Single changes to a nanobody against a MarR family regulator

The target is a MarR family EPS-associated transcriptional regulator from Alphaproteobacteria.

Target sequence: MASRRDERQAEIRLKVMRLISQNPEMSTRQVADEVGISNGSAYYVLTALVEKGFVKLSNFKKNPRKGQYAYLLTPKGIREKSLLTHSFIERKREEFEVLKEEIRALEKEAGLAFEATPSPRGGE

Starting nanobody, numbered sequentially rather than by an antibody scheme: QLQLVESGGGLVQAGGSMRLSCAASGSVSSKTSGWHRQAPGKQRELVAAINDELIFYDDSVKGRFTISRDNTKNTVYLQMNSLKVEDTAVYYCARLDKDTPYDLYWGQGTQVTVSS

All structures and outcomes here are computed predictions, and none has been confirmed by experiment.

Design 1 changes the binder's asparagine 51 to tyrosine, in CDR2. Asn51 only grazes target Tyr43 and Thr47. The result is likely a far better binder than the starting baseline. Tyr51 lies against target Thr47, Val50 and Glu51 and makes a backbone hydrogen bond to Tyr43, while binder Thr32 and Leu54 gain hydrogen bonds of their own. The ring probably covers helix surface that asparagine cannot reach. This design becomes the baseline.

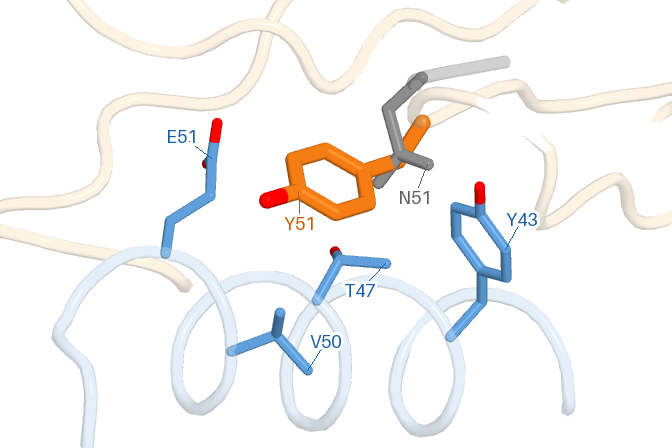
Asparagine 51 to tyrosine, with the old side chain gray, the new one orange, and target Tyr43, Thr47, Val50 and Glu51 blue. Only one of the repeated predictions is pictured each time, with dashes for its possible hydrogen bonds; a bond that most other predictions lack is treated as absent in the text.

Design 2 changes lysine 31 to tyrosine in CDR1, where Lys31 has a backbone hydrogen bond to target Glu51. Predicted affinity turns out about the same. Tyr31 preserves the bond, and binder Lys98 gains contact with Glu51. A main-chain interaction plausibly works with either side chain. The baseline keeps Lys31.

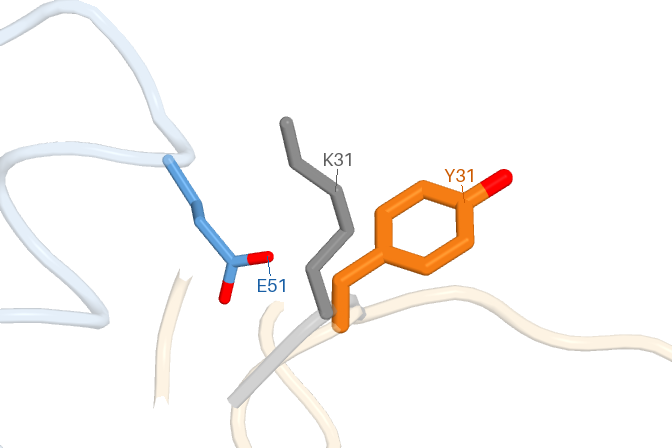
Lysine 31 to tyrosine, beside target Glu51.

Design 3 changes tyrosine 102 to aspartate in CDR3. Tyr102 rests against target Gln9, Ile12 and Val45. The prediction shows no appreciable change in binding. Asp102 touches only Gln9, which suggests that the ring's nonpolar contacts with Ile12 and Val45 contribute little. Tyr102 stays.

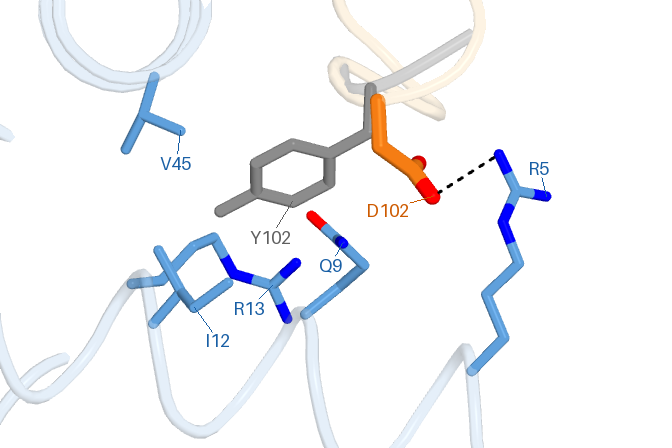
Tyrosine 102 to aspartate, with target Gln9, Ile12 and Val45.

Design 4 changes leucine 96 to phenylalanine in CDR3, where Leu96 touches target Tyr44 and Ala48. The effect on predicted binding is negative. Phe96 adds target Thr47, but binder Asp99 loses its salt bridge to target Lys52, and binder Pro101 moves from Ala48 to Lys52. The larger ring may push the loop out of place. Leu96 stays.

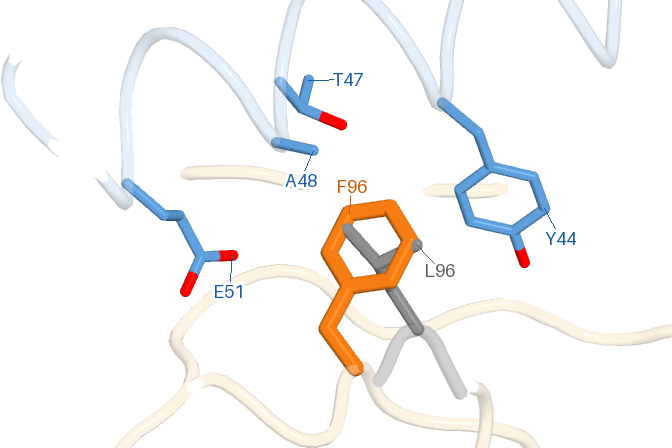
Leucine 96 to phenylalanine, with target Tyr44, Thr47, Ala48 and Glu51.

Design 5 changes the binder's tyrosine 51 to isoleucine, replacing the ring that lies on target Thr47, Val50 and Glu51. This is likely a far poorer binder than the baseline. No reliable bound arrangement emerges, so there are no new contacts to read. Hydrophobic character alone seems insufficient here, and Tyr51 is retained.

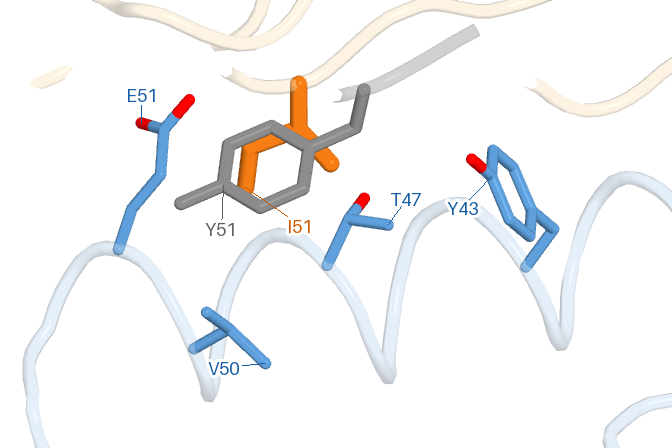
Tyrosine 51 to isoleucine, with target Tyr43, Thr47, Val50 and Glu51.

Design 6 changes glutamate 53 to arginine in CDR2. Glu53 makes only glancing contact with target Tyr69. Modelled affinity comes out essentially unchanged. Arg53 settles against Tyr69, and binder Lys98 picks up target Glu51. Tolerance of a charge reversal suggests a peripheral position. The change is not carried forward.

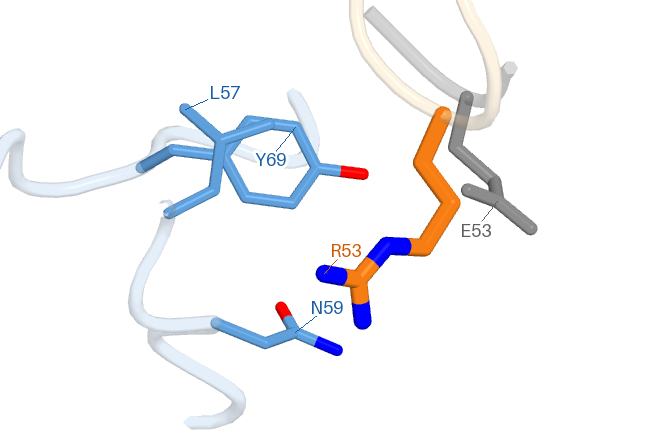
Glutamate 53 to arginine, with target Leu57, Asn59 and Tyr69.

Design 7 changes the binder's tyrosine 102 to asparagine, removing the ring that meets target Gln9, Ile12 and Val45. Computed binding shows no real shift. Asn102 merely brushes target Gln9 and Ser41, so the interface appears not to depend on close packing at this position. The baseline stands.

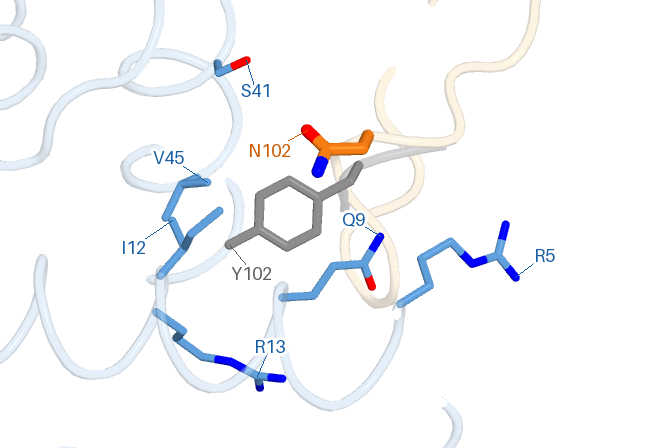
Tyrosine 102 to asparagine, with target Gln9, Ile12, Ser41 and Val45.

Design 8 changes alanine 49 to valine in CDR2, where Ala49 sits against target Tyr43. The predicted effect on binding is strongly negative. Val49 touches target Tyr44 instead. Binder Tyr51 loses its backbone bond to Tyr43, and binder Thr32 loses both its Tyr43 contact and its hydrogen bond to target Thr47. The branched side chain probably disturbs how Tyr43 is seated. Ala49 stays.

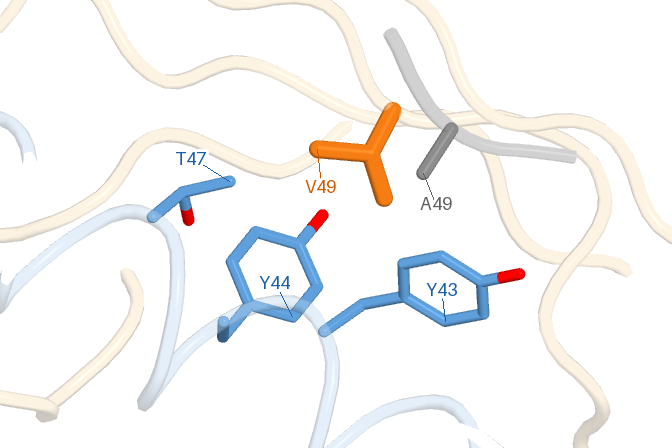
Alanine 49 to valine, with target Tyr43, Tyr44 and Thr47.

Design 9 changes the binder's alanine 49 to serine, adding a hydroxyl to the methyl group that meets target Tyr43. It is predicted to bind far more weakly than the baseline. Ser49 still touches Tyr43, but binder Thr32 again loses its Tyr43 contact and its bond to target Thr47. A polar group may be costly to bury against the aromatic ring. Ala49 is kept.

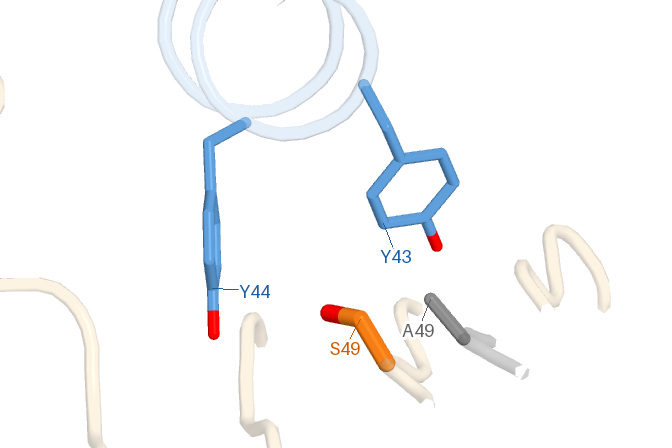
Alanine 49 to serine, with target Tyr43 and Tyr44.

Design 10 changes leucine 54 to proline in CDR2. Leu54 contacts target Tyr43, Leu57 and Tyr69 and has a backbone hydrogen bond to Tyr43. Predicted affinity turns out lower. Pro54 keeps the bond and the Leu57 and Tyr69 contacts but no longer packs against Tyr43. Its rigid ring may fit poorly so close to the backbone. Leu54 stays.

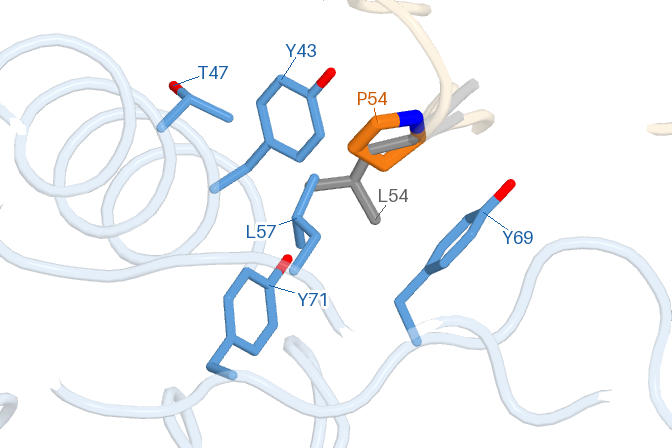
Leucine 54 to proline, with target Tyr43, Leu57 and Tyr69.

Design 11 changes the binder's leucine 54 to tyrosine, at the same patch of target Tyr43, Leu57 and Tyr69. The computed change in binding is negligible. Tyr54 keeps those contacts, adds target Thr47 and Tyr71, and hydrogen bonds to Thr28 and Tyr71. The cost of stripping water from its hydroxyl may offset the gains. The baseline keeps Leu54.

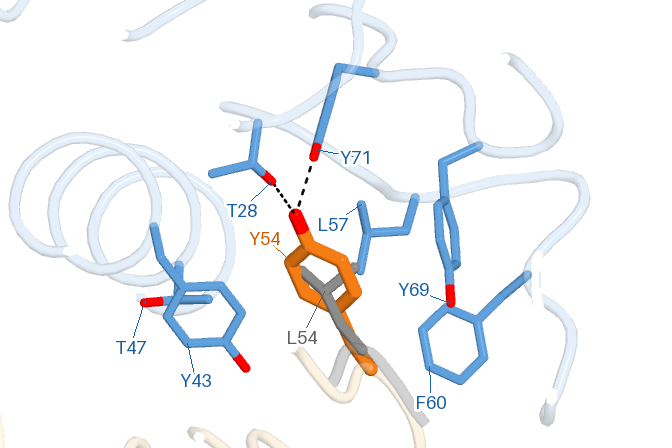
Leucine 54 to tyrosine, with target Thr28, Tyr43, Thr47, Leu57, Tyr69 and Tyr71.

Design 12 changes the binder's leucine 54 to isoleucine, moving the branch point of the side chain that meets target Tyr43, Leu57 and Tyr69. The effect on modelled binding is negative. Ile54 retains these partners and adds target Thr47, while binder Thr32 loses its packing against Thr47 and its hydrogen bond to target Glu51. Bulk next to the backbone may unsettle neighboring contacts. The change is dropped.

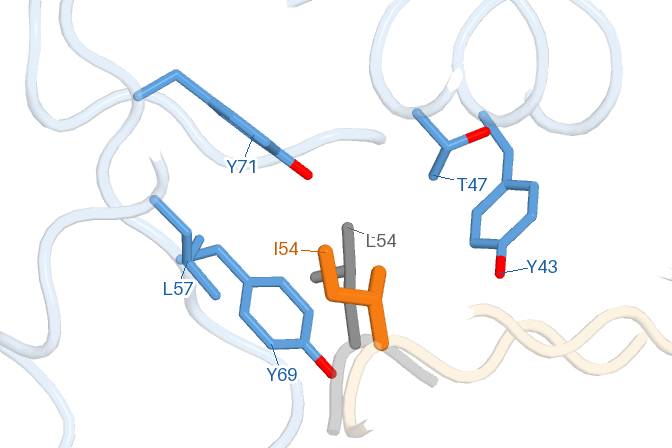
Leucine 54 to isoleucine, with target Tyr43, Thr47, Leu57 and Tyr69.

Design 13 changes the binder's tyrosine 51 to threonine, at the contact with target Thr47, Val50 and Glu51. The variant is likely a much poorer binder than the baseline. It cannot be placed on the target with confidence. Like asparagine and isoleucine, threonine presumably lacks the reach and broad face of the ring. Tyr51 stays.

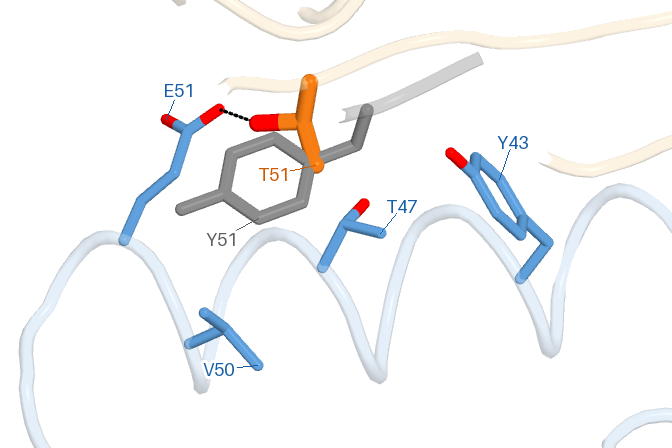
Tyrosine 51 to threonine, with target Tyr43, Thr47, Val50 and Glu51.

Design 14 changes the binder's lysine 31 to proline, at the backbone hydrogen bond to target Glu51. Expected affinity comes out lower. Pro31 touches Glu51 without that bond, and binder Asp99 loses its salt bridge to target Lys52, although binder Tyr102 gains a bond to target Arg13. Proline has no amide hydrogen to donate, which could explain why it fares worse than tyrosine here. Lys31 stays.

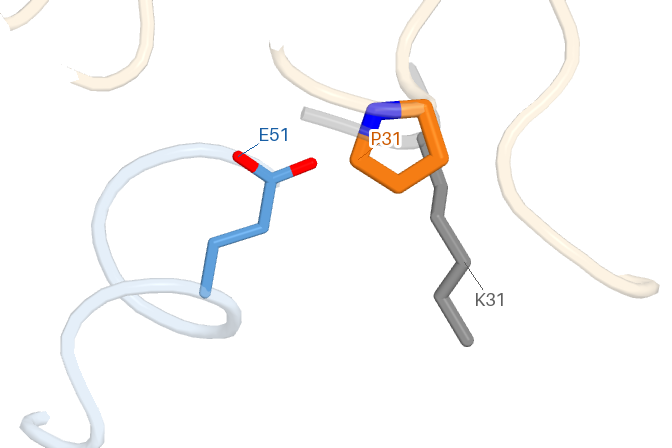
Lysine 31 to proline, beside target Glu51.

Design 15 changes the binder's alanine 49 to phenylalanine, putting a ring where a methyl group meets target Tyr43. The prediction is a decrease in binding. Phe49 touches target Tyr43, Tyr44 and Thr47, while binder Thr32 loses its packing against Tyr43 and Thr47 and its bond to target Glu51. The ring seems to crowd Thr32, though its added contacts may explain why it costs less than valine or serine. Ala49 stays.

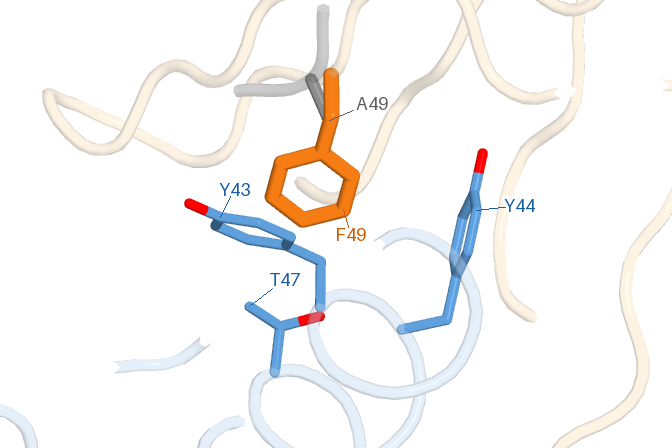
Alanine 49 to phenylalanine, with target Tyr43, Tyr44 and Thr47.

Design 16 changes threonine 32 to histidine in CDR1. Thr32 nestles among target Tyr43, Tyr44 and Thr47 and hydrogen bonds to Thr47 and Glu51. The effect on predicted binding is strongly negative. No dependable complex is obtained, so contacts cannot show the cause, but the imidazole may be too large for this space. Thr32 is retained.

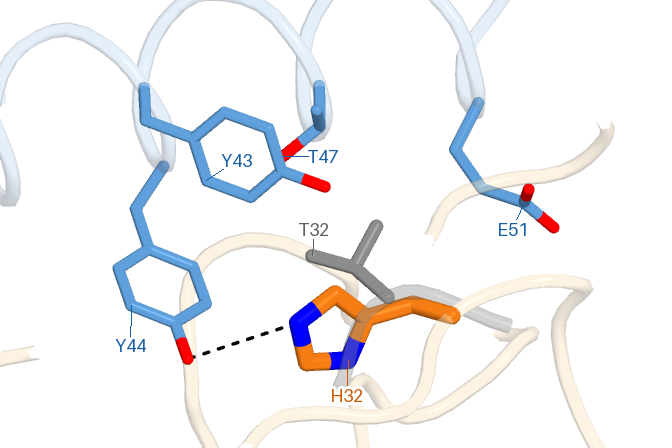
Threonine 32 to histidine, with target Tyr43, Tyr44, Thr47 and Glu51.

Design 17 changes proline 101 to phenylalanine in CDR3, where Pro101 touches only target Ala48. This is likely a better binder than the baseline. Phe101 reaches target Arg13, Ala48, Leu49, Lys52 and Phe54, and binder Tyr102 gains contact with target Arg5 and a hydrogen bond to Asp6. The ring probably fills a nonpolar patch bordered by the aliphatic stems of Arg13 and Lys52. This design, carrying Tyr51 and Phe101, becomes the baseline.

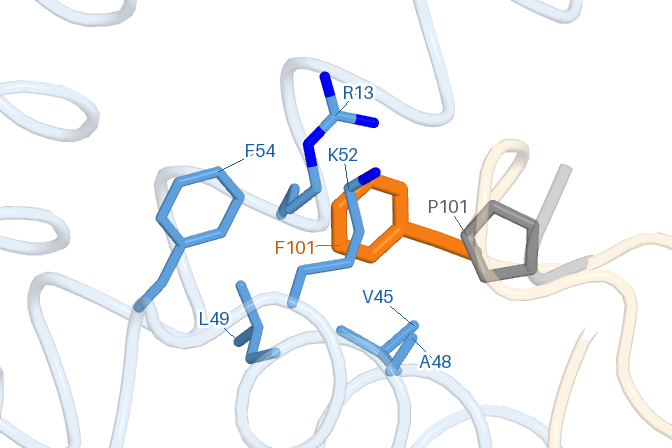
Proline 101 to phenylalanine, with target Arg13, Ala48, Leu49, Lys52 and Phe54.

Design 18 changes the binder's glutamate 53 to phenylalanine. In this baseline Glu53 has no consistent partner on the target. Predicted affinity turns out much the same. Phe53 leans on target Leu57 and Tyr69, but as with arginine, contact from this position seems to add little. Glu53 stays.

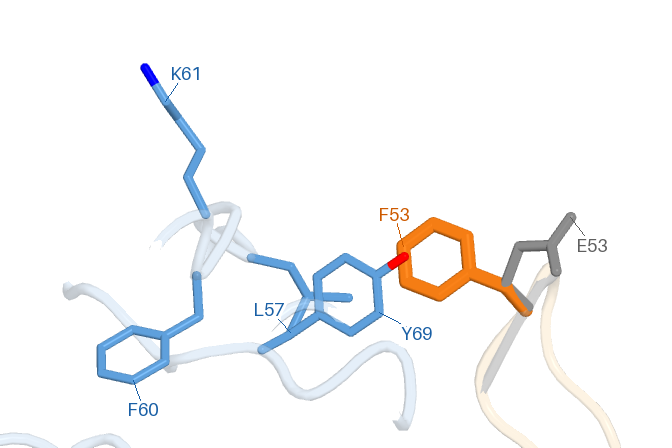
Glutamate 53 to phenylalanine, with target Leu57, Phe60, Lys61 and Tyr69.

Design 19 changes the binder's threonine 32 to valine. Thr32 now touches target Tyr43, Tyr44 and Thr47 and hydrogen bonds to Thr47. Computed binding shows no clear change. Val32 keeps the packing against Tyr44 and Thr47 but gives up the Tyr43 contact and the bond. Compact shape therefore seems to matter more than the hydroxyl, and the loss of these same interactions is unlikely to explain the position 49 results by itself. Thr32 stays.

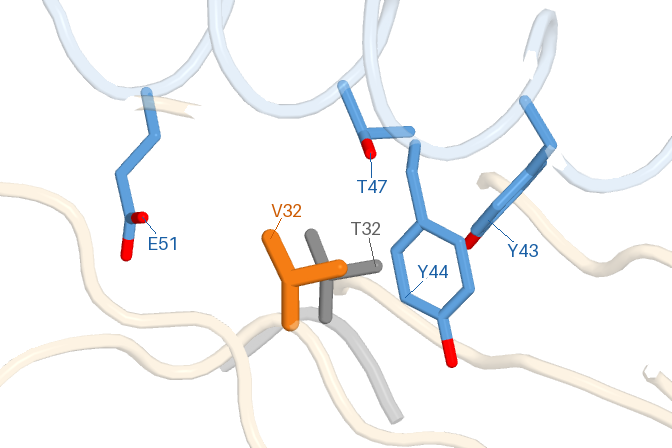
Threonine 32 to valine, with target Tyr43, Tyr44, Thr47 and Glu51.

The best overall is design 17, which combines asparagine 51 to tyrosine with proline 101 to phenylalanine. It is predicted to bind far better than the start, with moderate confidence in the modelled interface.

Final sequence: QLQLVESGGGLVQAGGSMRLSCAASGSVSSKTSGWHRQAPGKQRELVAAIYDELIFYDDSVKGRFTISRDNTKNTVYLQMNSLKVEDTAVYYCARLDKDTFYDLYWGQGTQVTVSS

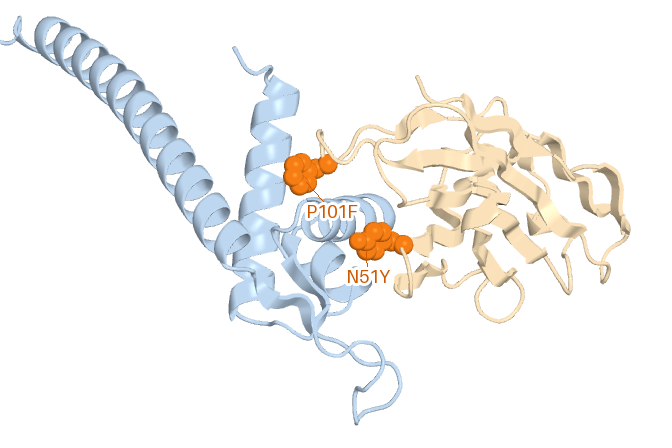
The whole final complex, with the target pale blue, the binder pale orange, and the side chains that differ from the start as orange spheres.

The predictions favor a binder that covers the target's helical surface from Tyr43 to Lys52 with two aromatic side chains. Binder Tyr51 lies over target Thr47, Val50 and Glu51 and brings the larger gain, while binder Phe101 occupies the patch around target Ala48, Leu49 and Phe54.

Near target Tyr43 and Tyr44, they favor a close fit over added bulk. On the binder this means alanine at 49, threonine or valine at 32, leucine or tyrosine at 54, and leucine at 96, along with a residue at 31 that preserves the backbone bond to target Glu51. Binder positions 53 and 102 accept the replacements tried without predicted gain or loss.

In the binder, the predictions argue against smaller nonaromatic residues at 51, valine, serine or phenylalanine at 49, histidine at 32, proline at 31 or 54, isoleucine at 54, and phenylalanine at 96. Extra contacts alone do not ensure better predicted binding, especially when the new side chain displaces its neighbors.